# Tuning an antibody against an HMA domain

The target is an HMA (heavy-metal-associated) domain-containing protein from Pseudobdellovibrionaceae. The binding site spans a helix, a nearby strand and the adjoining loops, and the binder is an antibody Fv.

Target: MKSVLIALTIFSSAAFAETTTFTVEGMHCSGCKHMISEKVCKNEKLTADIESCNVSITNMKKQTGKVVLVSKKDKKIDLAEAKKSISAAGEEYKVTKEETK

Starting antibody: VH: DVQLQESGPSLVKPSQTLSLTCSVTGDFDVLSFWSWIRKFPGNRLEYMGYVDHEGETLYNPSLKSRISITRDTSKNQYYLDLNSVTTEDTATYYCANLEEFYWGQGTLVTVSA VL: DIVLTQSPATLSVTPGNSVSLSCRASQSIHDLLHWYQQKSHESPRLLIKYASTLESGIPSRFRGRGRGTRFRLSINSVETEDFGMYFCQQDMSPLITFGGGTKLEIK

The predicted pose of the binder on its target:
Amino acid sequence: MKSVLIALTIFSSAAFAETTTFTVEGMHCSGCKHMISEKVCKNEKLTADIESCNVSITNMKKQTGKVVLVSKKDKKIDLAEAKKSISAAGEEYKVTKEETK
Amino acid sequence: DVQLQESGPSLVKPSQTLSLTCSVTGDFDVLSFWSWIRKFPGNRLEYMGYVDHEGETLYNPSLKSRISITRDTSKNQYYLDLNSVTTEDTATYYCANLEEFYWGQGTLVTVSA
Amino acid sequence: DIVLTQSPATLSVTPGNSVSLSCRASQSIHDLLHWYQQKSHESPRLLIKYASTLESGIPSRFRGRGRGTRFRLSINSVETEDFGMYFCQQDMSPLITFGGGTKLEIK
């Protein structure tokens, strides 16, 4: 009687993705989302490392919004390039806060 | 997807307040502001204004003394109040999210004695 | 306010021919211009967004171009279903505005 017990150890490695949120001032119009998204979310220096890219307006009167970048698992987004891309969308866009979790 | 539906009276008497409701369903958590637009019988479109998710408003200056746009986030509803209407306010009224180009079906409001 | 001026006000065309509609902005709006078709008793139907991007489900005979202050909508080989009103809209400014419209009608 030959019984080989193969202990199947399933290692679930948690893939880590980072979420970076930029607070952006100068977002005074609905078109501002598009202008920033074109520069950031389609930037070839960034897209290889990005799982998701979301641009939103948080307060129209205060002209504030957010750029939320979620990295691919175990990837790092070039945050300096991301900030440069936001500024390149227009002179009025200024990053005032950056938080990575 | 996001769906918008206008509701309210189809007939309003002159000098009364026109009150409409926009009910929003679907996946709209990322959408920031909600607009009212009207189309007059001559096929002219007029942007009336918006309310954002923090309750801030912008109104067309031509309507500023008469218009109020408000929201109830617990019901996912957005409201238009237009005071002191005349027959010139007869139009088809739309709610919309112009960030992602979602439009309601529109509701015709006639102002008549 | 950003004023959008559409021309011509009315355009008569025989089906099968091509047309071009104009929208001019009172100041530069980059590519933040959108084109709608509206038929009687219907909501506006988005055709072109951001000056030149064809909306999903819109026939390829529709083409948008332009940047800054001058924009055009072209319809190659107009079909009978294309008759109706056409509007441009900008969202460069907080106050969104629409053009006065072009009526496309059968010749």
């Amino acid at each position: 009687m030959k019984s080989v017990l193969i202990a199947l150890t399933i290692f679930s490695s948690a893939a880590f993705a980072e979420t970076t949120t930029f607070t952006v001032e100068g977002m005074h119009c609905s078109g501002c989302k598009h202008m920033i998204s074109e520069k950031v979310c389609k930037n070839e220096k960034l897209t290889a490392d990005i799982e998701s890219c979301n641009v939103s307006i948080t307060n129209m009167k205060k002209q504030t919004g957010k750029v939320v970048l979620v990295s691919k698992k175990d990837k790092k987004i070039d945050l300096a390039e991301a900030k440069k891309s936001i500024s390149a969308a227009g002179e009025e866009y200024k990053v005032t806060k950056e938080e990575t979790k | 997807d996001v769906q918008l539906q206008e509701s309210g009276p189809s007939l309003v008497k002159p000098s009364q307040t026109l009150s409409l409701t926009c009910s929003v369903t679907g996946d709209f958590d990322v959408l920031s502001f909600w607009s009212w637009i009207r189309k007059f019988p001559g096929n002219r479109l007029e942007y009336m204004g918006y309310v954002d998710h923090e309750g801030e408003t912008l109104y067309n200056p031509s309507l500023k003394s008469r218009i109020s746009i408000t929201r109830d986030t617990s019901k996912n509803q957005y409201y238009l109040d237009l005071n002191s209407v005349t027959t010139e306010d007869t139009a088809t009224y739309y709610c919309a999210n112009l960030e992602e180009f979602y439009w309601g079906q529109g509701t015709l409001v006639t102002v008549s004695a | 306010d950003i004023v959008l001026t559409q021309s011509p006000a009315t355009l008569s065309v025989t089906p099968g021919n091509s047309v071009s509609l104009s929208c001019r902005a009172s100041q530069s709006i980059h590519d933040l211009l959108h084109w709608y078709q509206q038929k009687s008793h219907e909501s506006p139907r988005l055709l072109i967004k951001y000056a030149s991007t064809l909306e999903s489900g819109i026939p390829s005979r529709f083409r948008g171009r332009g940047r800054g202050t001058r924009f055009r909508l072209s319809i190659n080989s107009v079909e009978t279903e294309d008759f109706g009103m056409y509007f441009c809209q900008q969202d460069m400014s907080p106050l969104i505005t629409f053009g006065g419209g072009t009526k496309l009608e059968i010749k």

Numbering runs sequentially along each chain, not by an antibody scheme. All structures and outcomes here are computed, and no binding has been measured. Each mutant is compared with the parent, the best design up to that point.

## 1. Heavy-chain E99N and light-chain I96K

Heavy-chain E99 forms a salt bridge with target K33, while light-chain I96 grazes target S30. Is the mutant predicted to be an improvement or a regression?

Result: A large regression. No reliable pose emerges, so contacts cannot explain it, and either mutation could be responsible. The parent stays.

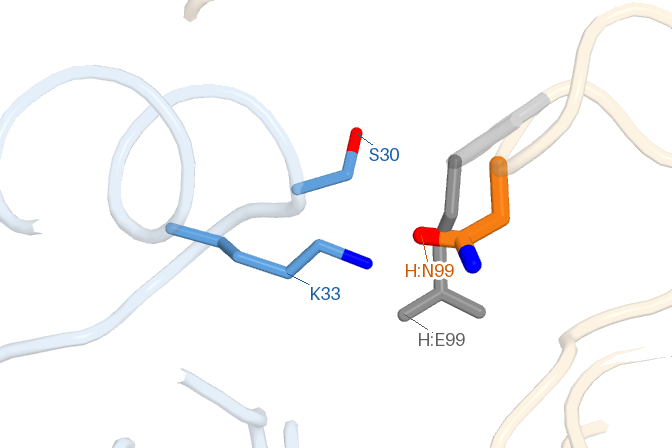
Heavy-chain E99N near target S30 and K33, with the old side chain gray, the new one orange and target residues blue. Dashes in these pictures mark polar contacts in a single prediction; the text counts only contacts that most of the models share.

## 2. Light-chain I96S

Does changing only I96, with its marginal contact to target S30, affect predicted binding?

Result: It doesn't appear to. Serine makes no lasting target contact, suggesting that isoleucine adds little. We keep the parent.

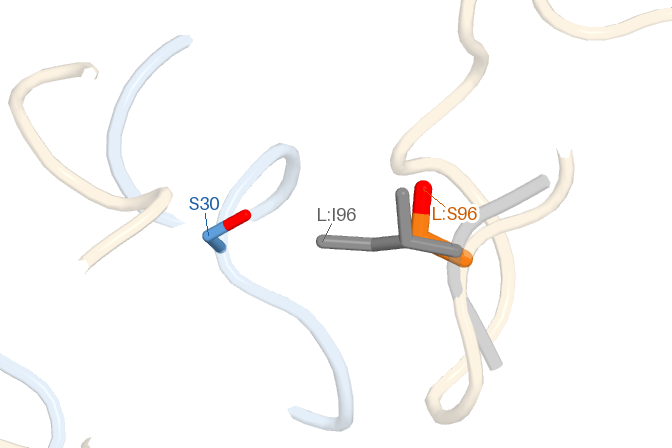
Light-chain I96S near target S30.

## 3. Heavy-chain L31Y and light-chain P94S

Heavy-chain L31 has no consistent target contact, and light-chain P94 rests on target H28. Is this mutant a predicted downgrade?

Result: No, an upgrade, and it becomes the parent. Y31 lies against target S56 and T58 and hydrogen-bonds to K66, while light-chain S94 only brushes target H28 and C29. Hydrogen bonds to the target backbone at I57 and M60 are lost. The ring's reach onto the strand may outweigh that, though neither mutation is tested alone.

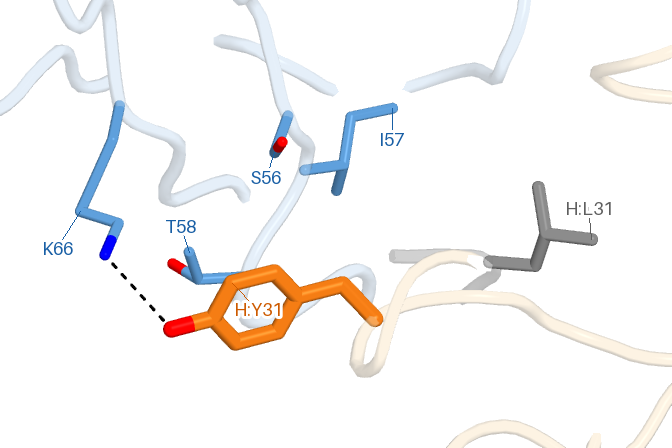
Heavy-chain L31Y near target S56, I57, T58 and K66, with the old binder laid onto the new pose.

## 4. Light-chain S94L

S94 skims target H28 and C29. Does leucine leave predicted binding intact?

Result: No, it impairs binding, so serine stays. Leucine sits against target H28, C29 and M60, but heavy-chain E56 loses a salt bridge to target K61. The added bulk may shift the fit.

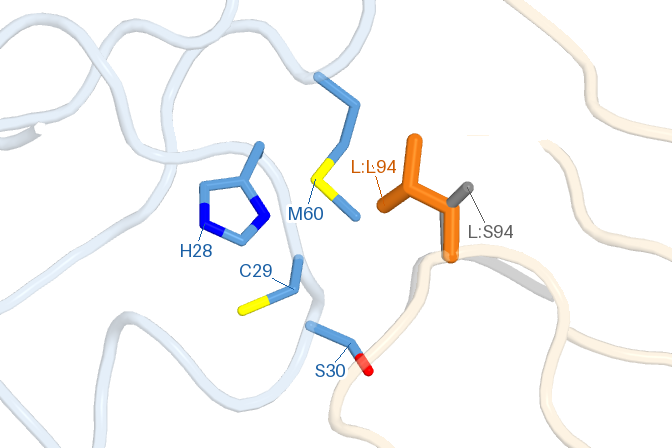
Light-chain S94L near target H28, C29, S30 and M60.

## 5. Heavy-chain D29E

D29 lightly touches target N54 and S56. Would a longer acid hold the target more firmly in the model?

Result: No, about as firmly as before. Glutamate finds no stable partner, so this contact looks dispensable. The parent is unchanged.

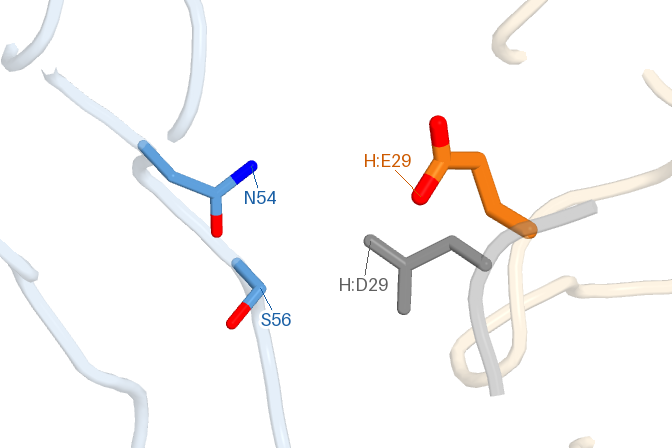
Heavy-chain D29E near target N54 and S56.

## 6. Heavy-chain F33M and light-chain S93R

Heavy-chain F33 presses on target S30 and M60, and light-chain S93 grazes target C29. Is the mutant expected to bind more poorly?

Result: Yes, and it is dropped. Methionine keeps both contacts, while arginine only brushes target H28, C29 and S30. Losing a rigid ring or adding a bulky charge could hurt, but the contacts do not settle which.

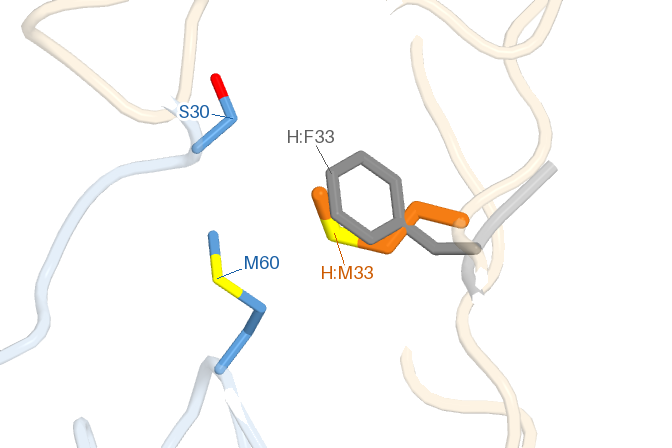
Heavy-chain F33M near target S30 and M60.

## 7. Heavy-chain D29N and light-chain Y50N

Heavy-chain D29 sits at the fringe by target N54 and S56, while light-chain Y50 leans on target H34. Does the model see an improvement or a regression?

Result: A regression, so the parent stays. Heavy-chain N29 skims target S56, and light-chain N50 still touches target H34, adding a hydrogen bond. Since heavy-chain D29E is tolerated, the lost tyrosine ring is the likelier, though unproven, cause.

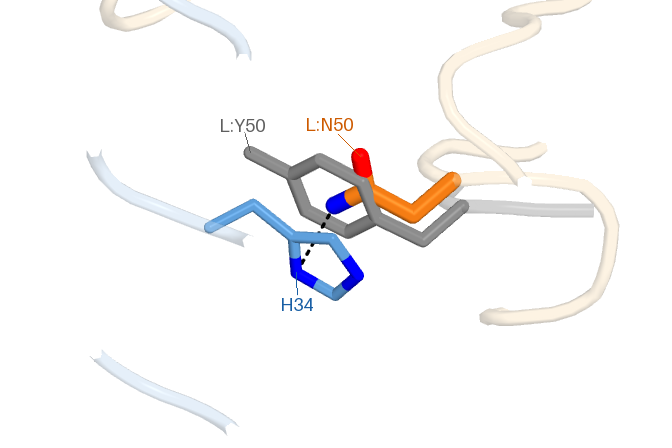
Light-chain Y50N near target H34.

## 8. Light-chain M92R

M92 makes only glancing contact with target H28 and C29. Does arginine affect predicted binding?

Result: It seems to: binding improves, and this mutant becomes the parent. Arginine hydrogen-bonds to target H28 and forms a salt bridge with target E92. Its long, positively charged side chain probably supplies pairing that methionine cannot.

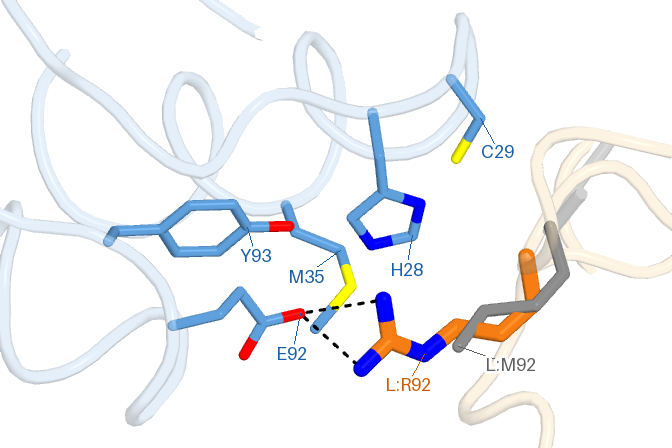
Light-chain M92R near target H28, C29, M35, E92 and Y93.

## 9. Light-chain Y50R and R92M

Y50 rests on target H34, and R92 engages target H28 and E92. Should this mutant count as a predicted downgrade?

Result: Yes, a large one, and it is discarded. Methionine gives up the salt bridge, undoing the previous gain. R50 pairs with target E38 but approaches the like-charged K42, and light-chain D31 and L32 lose hold of target H34. A disturbed fit on the helix may compound the loss.

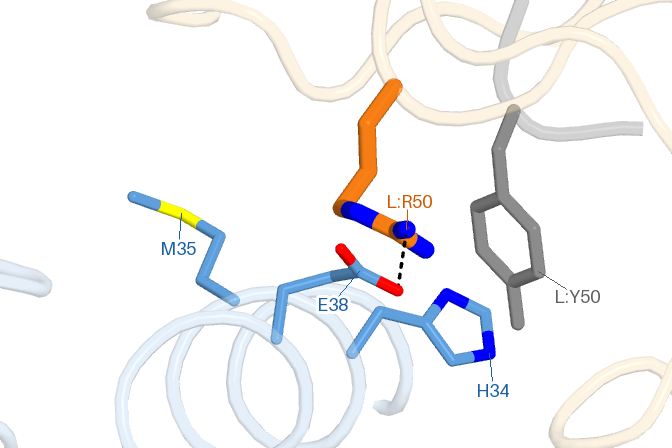
Light-chain Y50R near target H34, M35 and E38.

## 10. Heavy-chain Y31F and light-chain L32D

In this parent, heavy-chain Y31 lies on target I57 and T58, while light-chain L32 covers target G31, H34 and M35. Does modelled binding survive intact?

Result: No, it is severely impaired, and the parent stays. Phenylalanine still meets the strand, at target S56 and T58. Aspartate keeps only target G31, and light-chain H30 and D31 lose their helix contacts. A charge on this largely nonpolar patch is the likelier culprit, though the missing hydroxyl may also matter.

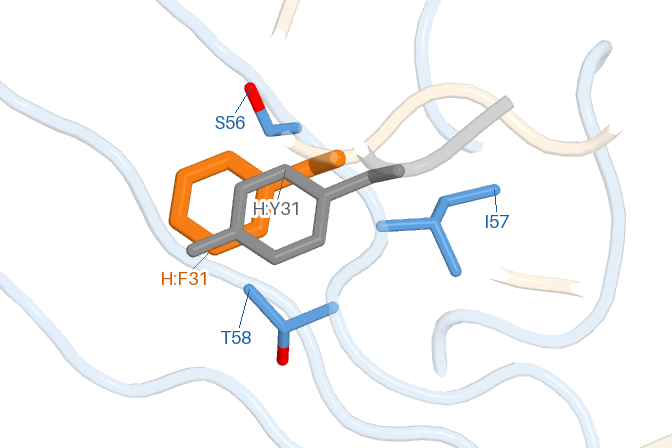
Heavy-chain Y31F near target S56, I57 and T58.

## 11. Heavy-chain F33Y and E99M

F33 touches target S30 and M60, and E99 pairs with target K33. Would this mutant be expected to grip more firmly?

Result: Yes, more firmly, and both mutations carry forward. Tyrosine nestles against target I57 and M60 and hydrogen-bonds to the backbone of both. Methionine contacts target S30 and I57, while heavy-chain E100 pairs with target K33 in the new parent. The hydroxyl and the nonpolar packing may both help, but their shares cannot be separated. A lost salt bridge at position 99 therefore seems insufficient to explain the first mutant's outcome.

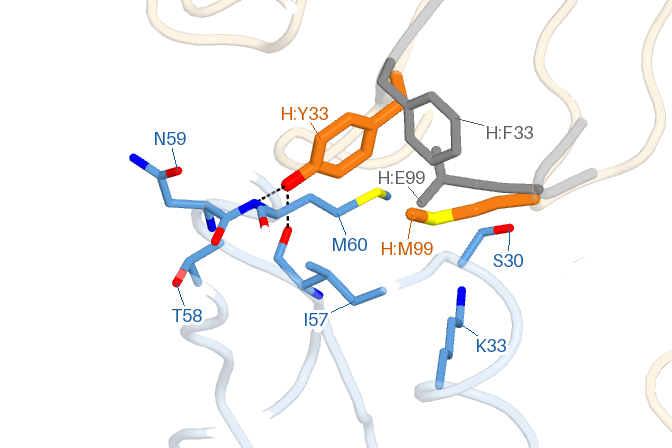
Heavy-chain F33Y and E99M near target S30, K33, I57, T58, N59 and M60.

## 12. Light-chain S93D

S93 just reaches target C29. Is the aspartate mutant predicted to bind more poorly?

Result: No, binding is comparable. Aspartate makes the same faint contact and apparently gains nothing from its charge. Serine stays.

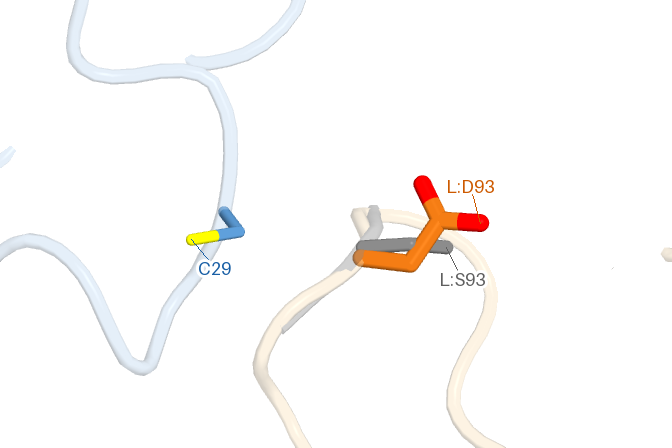
Light-chain S93D near target C29.

## 13. Heavy-chain L58Y

L58 has no regular contact with the target. Is tyrosine a predicted improvement or a regression?

Result: Neither; it performs on par. The ring also fails to engage the target, probably because it is too far away. Leucine stays.

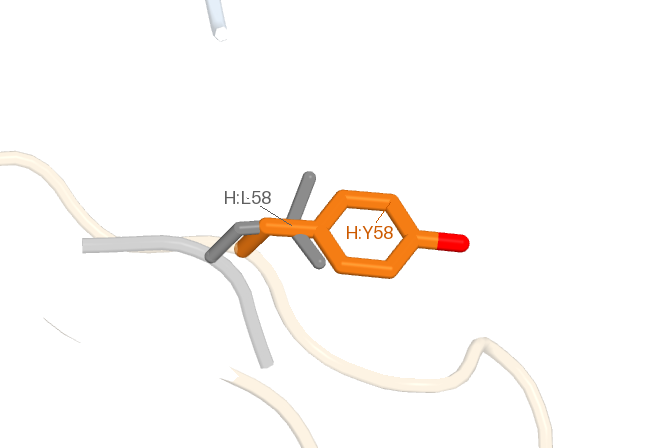
Heavy-chain L58Y, with no target residue close enough to draw.

## 14. Light-chain Y50H and R92K

Y50 lies against target H34, and R92 pairs with target E92. Do these substitutions affect computed binding?

Result: They seem to: binding weakens sharply, so the parent stays. H50 touches and hydrogen-bonds to target H34, but lysine misses target E92, only grazing H28 and C29. Heavy-chain Y33 also loses its backbone hydrogen bonds. Lysine may lack arginine's reach, although the smaller ring at position 50 could share the blame.

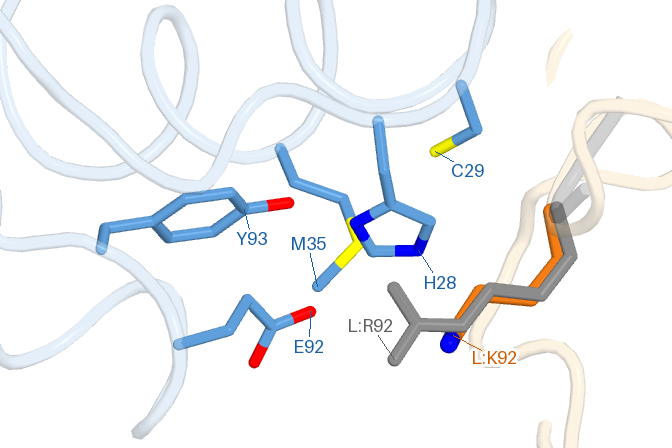
Light-chain R92K near target H28, C29, M35, E92 and Y93.

## 15. Light-chain D91S

D91 touches and hydrogen-bonds to target S30, and its backbone bonds to that of target G31. Is serine a predicted downgrade?

Result: No, essentially a lateral move. The contacts with target S30 vanish but the backbone bond survives, suggesting that the side chain matters little. The parent stays.

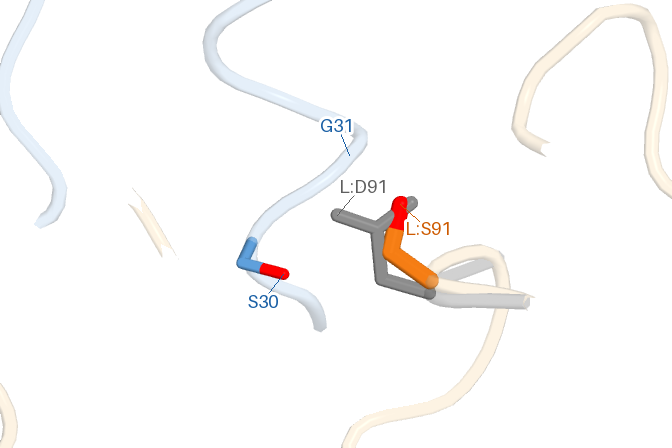
Light-chain D91S near target S30 and G31.

## What this target wants

The best design comes from mutant 11 and carries heavy-chain L31Y, F33Y and E99M with light-chain M92R and P94S. It is predicted to bind far better than the start, with a confidently modelled interface.

Final antibody: VH: DVQLQESGPSLVKPSQTLSLTCSVTGDFDVYSYWSWIRKFPGNRLEYMGYVDHEGETLYNPSLKSRISITRDTSKNQYYLDLNSVTTEDTATYYCANLMEFYWGQGTLVTVSA VL: DIVLTQSPATLSVTPGNSVSLSCRASQSIHDLLHWYQQKSHESPRLLIKYASTLESGIPSRFRGRGRGTRFRLSINSVETEDFGMYFCQQDRSSLITFGGGTKLEIK

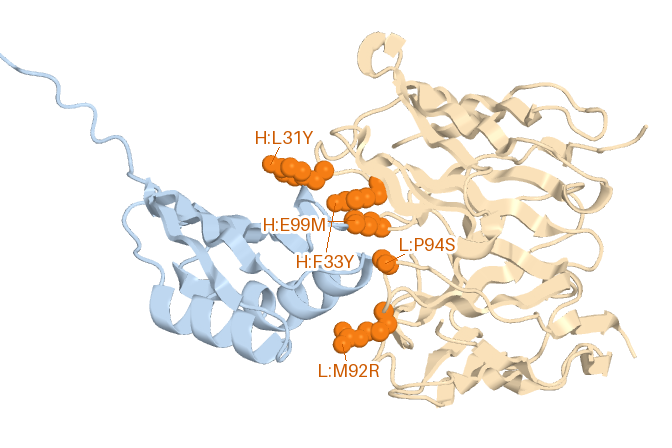
The final complex, with the target pale blue, the binder pale orange and side chains that differ from the start as orange spheres.

Along the target's strand and following loop, from S56 to M60, the predictions favor heavy-chain tyrosines: Y31 for packing and Y33 for packing plus backbone hydrogen bonds. Beside them, nonpolar heavy-chain M99 covers target S30 and I57, while acidic heavy-chain E100 meets target K33.

On the helix, they favor nonpolar light-chain L32 against target G31, H34 and M35, and light-chain Y50 against H34. Every mutant replacing either fares worse, though always alongside a second mutation. The clearest single gain is light-chain R92, whose arginine reaches target E92.

The predictions argue against leucine at light-chain 94 and, less certainly, against a charge at light-chain 32 or lysine in place of light-chain R92. The single mutations at heavy-chain 29 and 58 and light-chain 91, 93 and 96 make little predicted difference.